# Nanobody edits against a DUF952 domain-containing protein

The target was a DUF952 domain-containing protein from Bacteroidota.

Target sequence: MIYHLISEAAWNKQIHERVLKVPSLEVEGFIHCCTQQQIEGVLSRYFKGQTDLLVLAIDEHKLEAELRLEKSTNDELFPHVYGAINKGAILSVNRVGKQN

Starting nanobody, numbered sequentially along the chain: QVQLQESGGGLVQAGESLRLSCAASGGTISSYALGWFRQAPGKEREFVASITSSGSWTYAMDFVKGRFTISRDNSKNTLYLQMNSLKPEDTAVYYCAAERSKALILEESDVDYWGQGTQVTVSS

Structure prediction before any mutation:
């Protein structure tokens, strides 16, 4: 299981599409994902102060695009998806929040 | 040894609210990621929601879709689950869980301490 963080607005714009595309696919050639253990770190580094965030739970065995584990932030290996993510690989869309 | 005890379960009608509490004793829970699992009759126990040890981030499964709010109060050594707009499919025994980690999402096999469970029954 790998995970992708996305705003609710960005997700809703593509709710009816067969695949998910995000800007990093055009700019870097892949979609940034993370492992379960990496989610909190990604949230704290890149999404602090943001609301209405979603976590996509992705079954890597159902991906049509190539998955690579590549060195990134903090010299950790991160899952990178080299192509659009087919919706059939997205098992659930879950909400992330903050305690008040 | 930490001991967890749920309370606040009961019988309610669809659309109503309940607040579950999970009180910890025998130790503090401030270094633990906390969460709620539920088990409906004849089904596997399933993850519902979690909150990090720091309280900075919460996570909830899509099937509750904003209806449930998890929170913690470390000064009271207590975890909460506010359940709004309850549906008959929310009927289950609800378990609180503690895992000594910084994880956001809890896995059943990684849980260190379980509560005894509290029954929530939602009638149509």
């Amino acid at each position: 299981m790998i995970y992708h963080l996305i705003s609710e607005a960005a997700w809703n714009k593509q709710i009816h599409e067969r695949v998910l595309k995000v800007p990093s696919l055009e700019v870097e050639g892949f979609i940034h994902c993370c492992t379960q253990q990496q989610i909190e770190g990604v949230l704290s580094r890149y999404f602090k102060g943001q609301t209405d965030l979603l976590v996509l739970a992705i079954d890597e065995h159902k991906l049509e695009a190539e998955l690579r584990l590549e060195k990134s932030t903090n010299d950790e290996l991160f899952p990178h998806v080299y192509g659009a993510i087919n919706k059939g690989a997205i098992l659930s869309v879950n909400r992330v929040g903050k305690q008040n | 040894q930490v001991q967890l005890q749920e309370s606040g379960g009961g019988l309610v009608q669809a659309g109503e609210s309940l607040r579950l509490s999970c009180a910890a004793s025998g130790g503090t829970i401030s270094s633990y990621a906390l969460g709620w699992f539920r088990q409906a009759p004849g089904k596997e126990r399933e993850f519902v929601a979690s909150i990090t040890s720091s309280g900075s981030w919460t996570y909830a499964m899509d099937f509750v879709k904003g209806r449930f709010t998890i929170s913690r109060d470390n000064s009271k050594n207590t975890l909460y689950l506010q359940m709004n707009s309850l549906k008959p499919e929310d009927t289950a025994v609800y378990y609180c869980a503690a895992e000594r980690s910084k994880a956001l999402i809890l896995e059943e096999s990684d849980v260190d301490y379980w509560g005894q469970g509290t029954q929530v029954t939602v009638s149509s």

All structures and binding changes were computed by a model that assessed predicted interfaces, and none was measured.

## CDR2 and CDR3 along the target's strand and helix

The first candidate, p.Ile51Asp with p.Ser56Gly, was evaluated for binding, and the prediction was unfavorable. In the starting binder's CDR2, Ile51 had rested against target Gln99, while Ser56 only grazed Gly97 to Gln99. The candidate could not be placed reliably on the target. Exchanging a hydrophobic side chain for a charge may have been costly, as may the flexibility of glycine, but the edits were not separated.

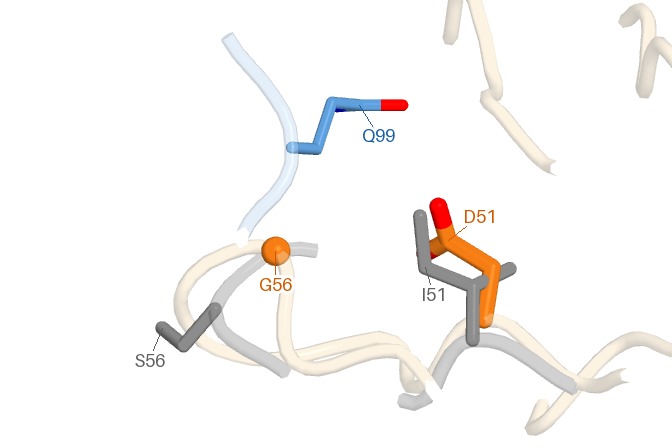
Binder edits p.Ile51Asp and p.Ser56Gly overlaid on the earlier pose near Gln99, with old side chains gray, new ones orange and target residues blue. Each close-up shows one of several predicted models, with close polar atoms joined by dashes; the text counts only contacts that most of the models share.

When placed in the incumbent, still the starting design, p.Thr58His shifted predicted binding unfavorably. Binder Thr58 had paired backbone to backbone with target Gly97 and also hydrogen-bonded to that residue's main chain. Histidine left no dependable pose, suggesting that its ring fitted poorly so close to the target's strand.

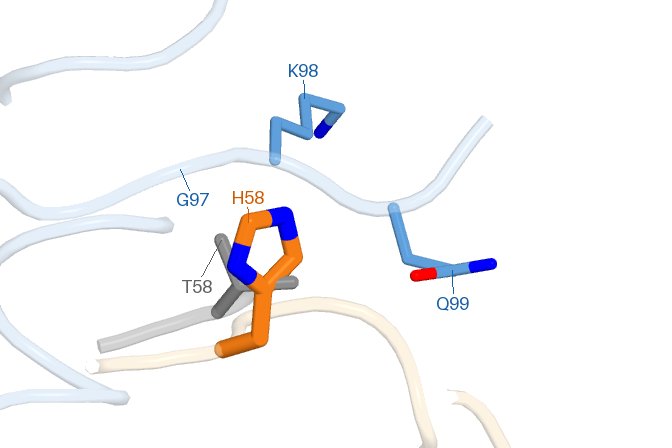
Edit p.Thr58His beside target Gly97, Lys98 and Gln99.

With p.Ala103Asp, predicted binding improved. In CDR3, Ala103 had made no lasting contact, whereas aspartate lay against Gln37 of the target's helix, and binder Thr58 gained packing on target Lys98. A longer, polar side chain plausibly suited this glutamine-bearing surface. The candidate became the incumbent.

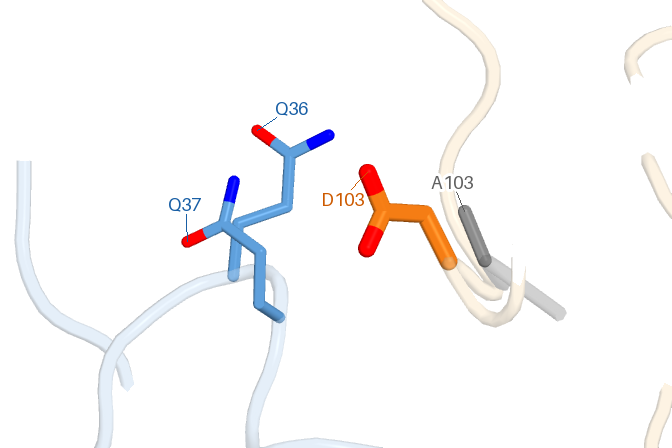
Edit p.Ala103Asp beside target Gln36 and Gln37.

The combination of p.Ile51Tyr, p.Tyr59Ser and p.Leu104Gln was predicted to decline from the incumbent. Binder Tyr59 had packed on target Val55 and Asn94 and hydrogen-bonded to the latter; serine offered only a backbone bond to Arg95. Tyr51 lost touch with target Gln99, and Gln104 leaned on Gln36 where leucine had brushed a hydrophobic patch. The pose shifted, bringing binder Ser54 and Ser56 to target Glu40 but breaking the Thr58 backbone pairing and pulling binder Trp57 off Leu43 and Ser44. The new polar bonds apparently did not compensate.

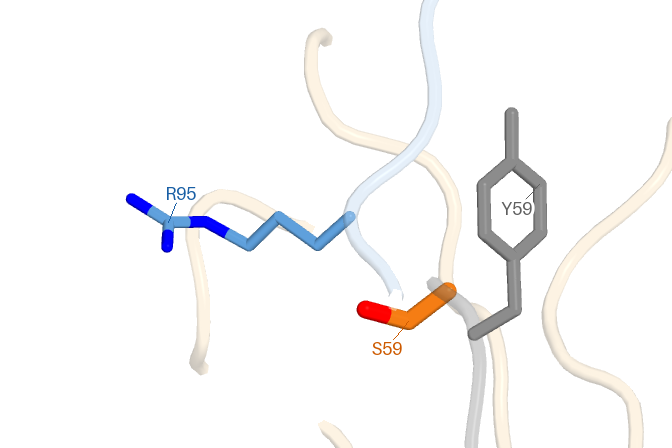
Edit p.Tyr59Ser near target Arg95, with the earlier binder laid onto the new pose.

The pair p.Gly55Asp and p.Ser56Leu was assessed next, and the prediction was strongly favorable. Both CDR2 positions had previously only skimmed the target. Asp55 now hydrogen-bonded to Ser44 on the target's helix, despite lying near the like-charged Glu40, while Leu56 packed on Gln99 and formed a backbone bond with it. Binder Leu104 also settled on target Ile39. The loop thus seemed to brace between the helix and the end of the strand, although neither edit could be credited alone. Both were carried forward.

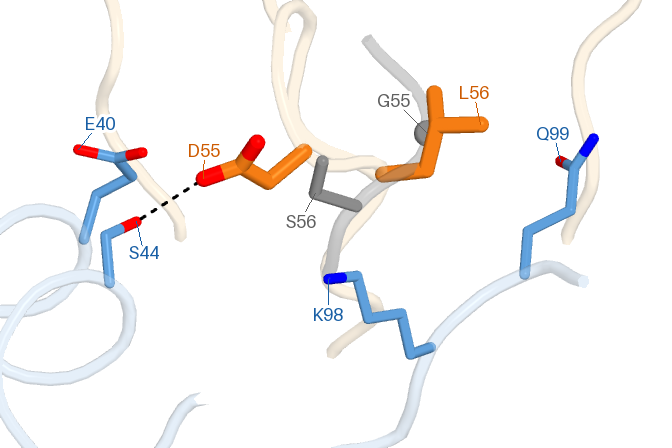
Edits p.Gly55Asp and p.Ser56Leu among target Glu40, Ser44, Lys98 and Gln99.

Introducing p.Asp103Glu and p.Leu104Glu into the new incumbent shifted modelled binding sharply for the worse. Binder Asp103 and Leu104 had rested on target Gln37 and Ile39, respectively, and the candidate had no well-defined pose. Glutamate at 104 would have brought charge to a hydrophobic patch near target Glu40, a possible cause that could not be separated from the lengthening at 103.

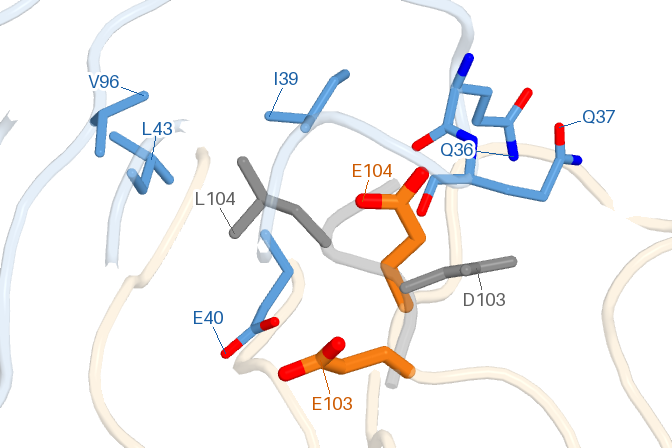
Edits p.Asp103Glu and p.Leu104Glu overlaid on the earlier pose near target Gln37, Ile39 and Glu40.

## The aromatic positions of CDR2

Under p.Ser53Trp and p.Tyr59Phe, predicted binding suffered greatly. Binder position 53 made no stable contact as either residue. Phe59 gave up tyrosine's contacts with target Asn94 and packed instead on Ile39, Val55 and Val96. Elsewhere, binder Asp55 lost its bond to Ser44, and binder Asp62 gained a backbone bond to Val93 but approached the like-charged Glu8. Since the phenyl ring found suitable hydrophobic partners, the damage may have come from this wider rearrangement, whichever edit caused it.

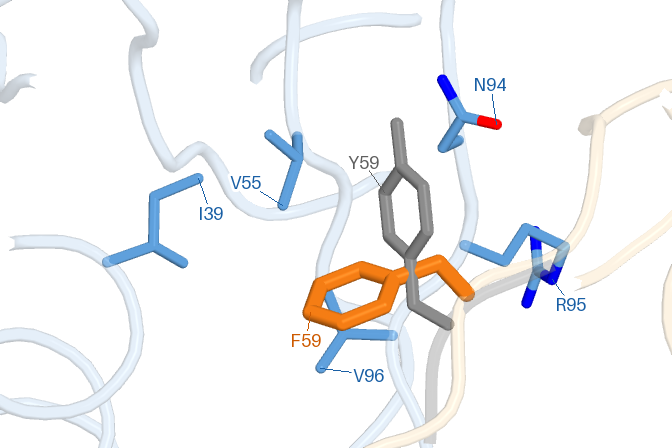
Edit p.Tyr59Phe among target Ile39, Val55, Asn94 and Val96.

For p.Tyr59Lys with p.Glu107Thr, the computed affinity fell far below the incumbent's. The edits removed the ring lying on target Val55 and Asn94 and shortened the CDR3 side chain lying on Gln36. No trustworthy complex emerged. A flexible, charged lysine was probably a poor substitute for a flat ring on that partly hydrophobic surface.

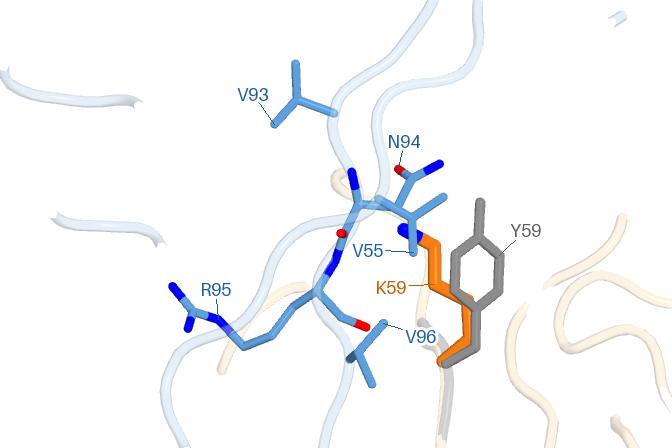
Edit p.Tyr59Lys overlaid on the earlier pose near target Val55, Asn94 and Val96.

A candidate bearing p.Tyr59Arg and p.Leu106Ile was evaluated, and the computed verdict was strongly unfavorable. Again the binder's position on the target was unresolved. Leu106 in CDR3 had made only glancing contact with target Gln36, and its replacement was conservative, so suspicion fell mainly on exchanging the ring at 59 for a positive charge beside target Val55.

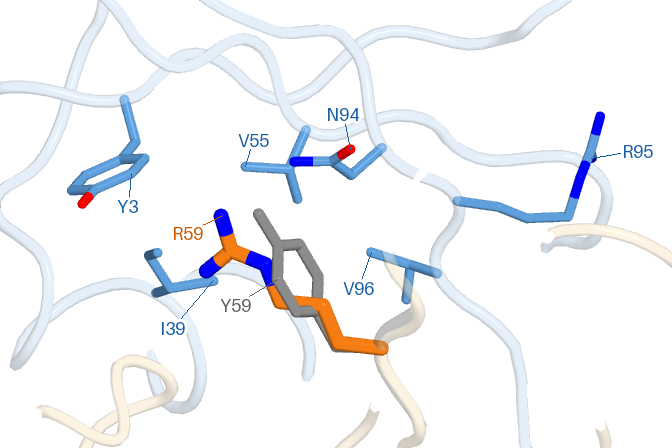
Edit p.Tyr59Arg overlaid on the earlier pose near target Ile39, Val55, Asn94 and Val96.

Placed together in the incumbent, p.Trp57Ser and p.Tyr59His moved predicted binding steeply downward. Binder Trp57 had spanned the target's helix and strand, packing on Leu43, Lys48, Val96 and Lys98. Serine could not cover that surface, and histidine offered a smaller, more polar ring against target Val55. The absence of a convincing pose was consistent with a need for hydrophobic bulk here.

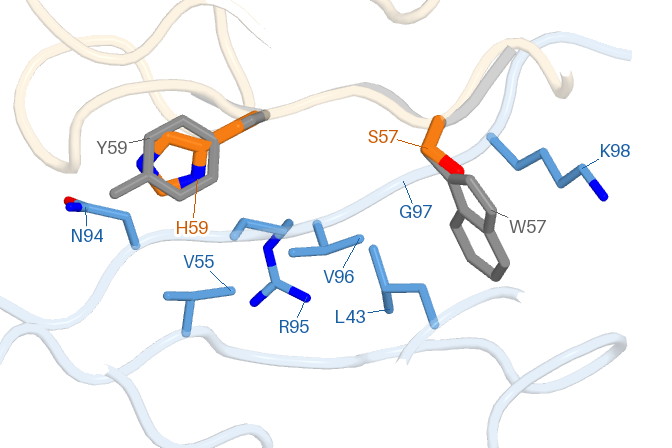
Edits p.Trp57Ser and p.Tyr59His overlaid on the earlier pose near target Leu43, Val55, Val96 and Lys98.

## Binder loops around the target's Glu40 and Gln99

With p.Thr52Ser, p.Asp55Gly and p.Ser109Gly, modelled binding deteriorated severely. Binder Ser52 formed a hydrogen bond to target Glu40, which threonine had scarcely reached, and position 109 in CDR3 stayed out of contact. Restoring glycine at 55 removed the bond to target Ser44, and binder Leu56 came away from Gln99. This suggested that Asp55 had helped position its neighbor, and that bonds to Glu40 were no replacement.

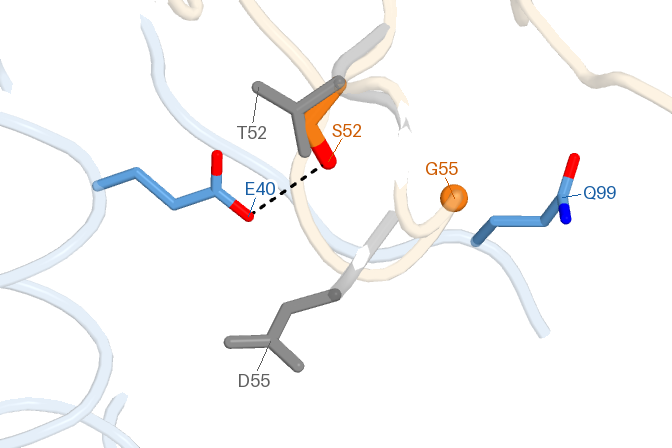
Edits p.Asp55Gly and p.Thr52Ser near target Glu40 and Gln99, with the earlier binder laid onto the new pose.

The expected affinity with p.Leu56Ile, p.Thr58Ile and p.Tyr59Phe showed a large decline. Binder Ile56 lay on target Glu40 instead of Gln99, Ile58 moved from Gly97 and Lys98 to Asn94 and Val96, and Phe59 traded side-chain packing for a backbone bond to Arg95. Binder Asp55 also lost Ser44. CDR2 appeared to have slipped along the strand, perhaps partly because isoleucine could not supply threonine's hydroxyl.

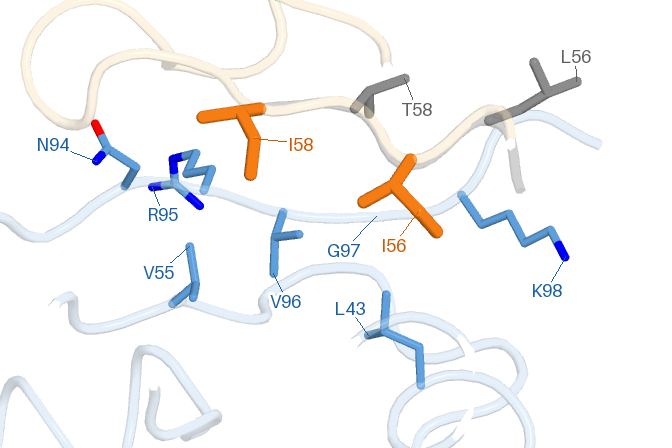
Edits p.Thr58Ile and p.Leu56Ile near target Leu43 and Asn94 to Lys98, with the earlier binder laid onto the new pose.

The set p.Ile51Asn, p.Leu56Asp and p.Glu107Gln was examined, and the forecast for binding was strongly unfavorable. Binder Asn51 retained only a faint contact with target Gln99, but Asp56 kept leucine's backbone bond and packing there, and Gln107 added a hydrogen bond to Gln36. These contacts did not explain so large a loss. One possibility was that the hydrophobic side chains at 51 and 56 had stabilized the loop.

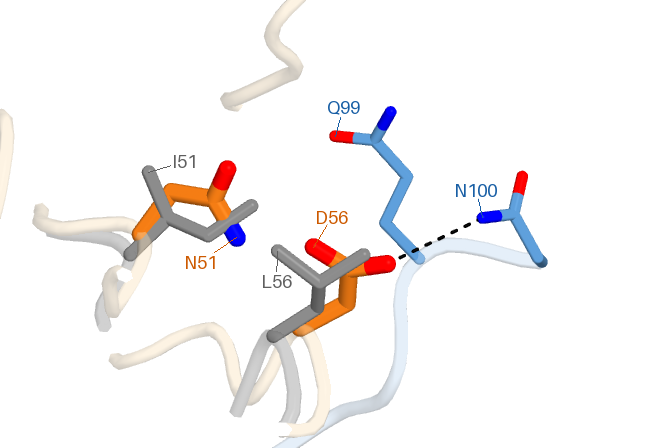
Edits p.Leu56Asp and p.Ile51Asn beside target Gln99 and Asn100.

When added to the incumbent, p.Ala33Ser, p.Leu34Val and p.Arg100Lys shifted predicted binding heavily in the unfavorable direction. None of the original residues, Ala33 and Leu34 in CDR1 or Arg100 in CDR3, had touched the target consistently, yet the candidate lacked a reliable pose. Direct contacts offered no explanation, although these residues may have supported the binding loops.

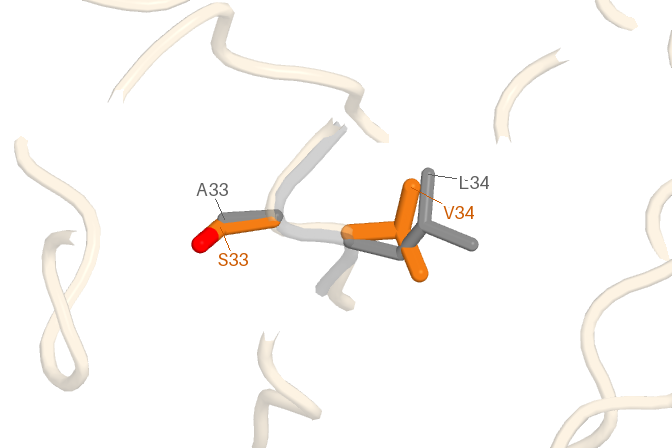
Edits p.Ala33Ser and p.Leu34Val overlaid on the earlier pose, with no target residue near enough to be drawn.

In the case of p.Asp55Pro, predicted binding suffered badly. The binder side chain that had bonded to target Ser44 was gone, and no credible pose remained. Because glycine had allowed a defined pose without that bond, proline's constrained backbone probably imposed a further penalty on the CDR2 turn.

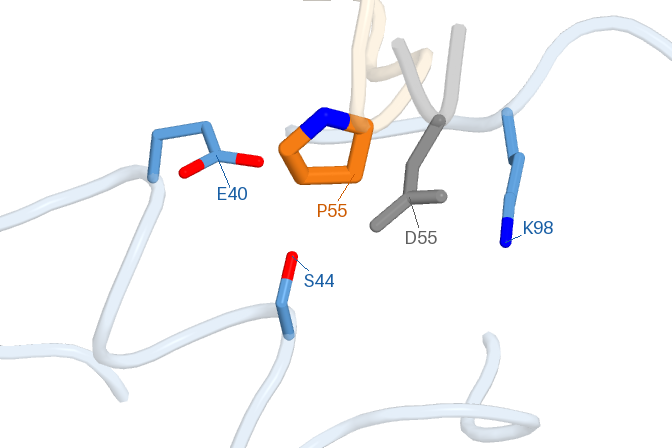
Edit p.Asp55Pro overlaid on the earlier pose near target Glu40, Ser44 and Lys98.

For p.Thr58Asn, modelled affinity dropped well below that of the incumbent. Asparagine preserved the hydrogen bonding to target Gly97 and added a bond to Gln99, but no longer packed on Lys98. Meanwhile, binder Asp55 lost Ser44 and Leu56 lost its packing on Gln99. Together with the histidine and isoleucine candidates, this implied that threonine's compact shape mattered alongside its polarity.

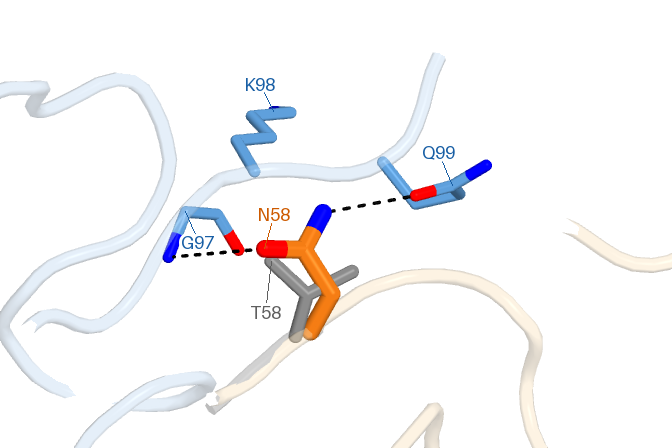
Edit p.Thr58Asn beside target Gly97, Lys98 and Gln99.

The combination of p.Thr52Asn, p.Tyr59Phe and p.Ser101Gly was evaluated, and the prediction was favorable. Binder Asn52, like threonine, only brushed target Glu40, and position 101 in CDR3 remained out of contact. Phe59 kept the packing on target Val55 and Asn94 without tyrosine's hydrogen bond. Framework Asp62 gained packing and a hydrogen bond at target Val93, while binder Met61 and Leu104 lost their packing on Asn94 and Ile39. The hydroxyl at 59 therefore seemed dispensable, but phenylalanine had also featured in poor candidates, and no single edit could be credited. All three were retained.

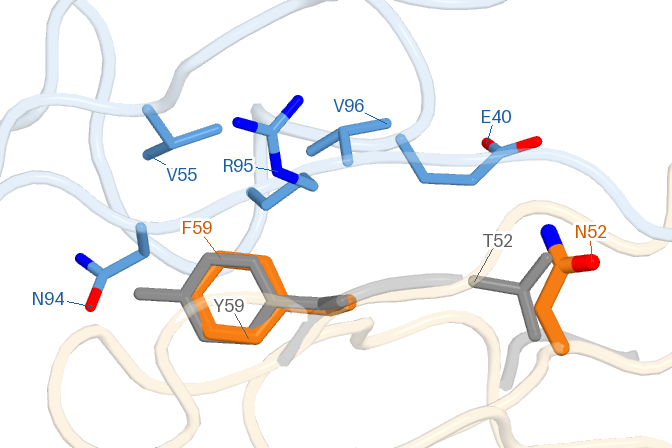
Edits p.Tyr59Phe and p.Thr52Asn near target Glu40, Val55, Asn94 and Val96.

## The interface as a whole

That candidate was the best overall, with a confidently modelled interface and far better predicted binding than the starting design. It carried p.Thr52Asn, p.Gly55Asp, p.Ser56Leu, p.Tyr59Phe, p.Ser101Gly and p.Ala103Asp.

Final sequence: QVQLQESGGGLVQAGESLRLSCAASGGTISSYALGWFRQAPGKEREFVASINSSDLWTFAMDFVKGRFTISRDNSKNTLYLQMNSLKPEDTAVYYCAAERGKDLILEESDVDYWGQGTQVTVSS

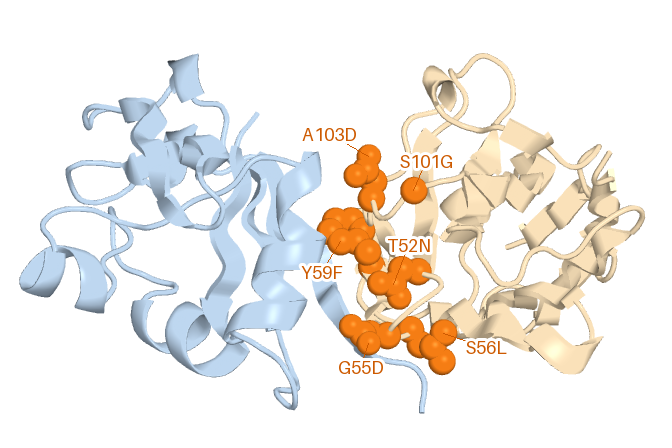
The final complex, with the target pale blue, the binder pale orange and side chains that differ from the start shown as orange spheres.

The predictions favored a binder running along the target from Val93 to Gln99, held by backbone bonds from binder Leu56, Thr58, Ala60 and Asp62. Position 58 preferred small, hydroxyl-bearing threonine. Large aromatics were favored on either side: Trp57 against target Leu43, Phe47, Leu53, Val96 and Lys98, and phenylalanine or tyrosine at 59 against Val55 and Asn94. Binder Asp55, bonded to target Ser44, was favored together with hydrophobic Leu56 and Ile51 at Gln99. On the helix, the best design placed binder Asp103 against Gln37, Lys102 against Glu40 and Glu107 against Gln36, while Ile105, which was never varied, packed on Tyr3, Gln36 and Ile39.

The predictions disfavored proline at binder position 55 and each replacement tried at 58. Within combined edits, they also disfavored serine at 57, small or charged residues at 59, polar residues at 51 and 104, and even conservative changes at 33, 34 and 100. Added hydrogen bonds did not rescue candidates in which CDR2 loosened its modelled hold on target Ser44 or the stretch from Gly97 to Gln99.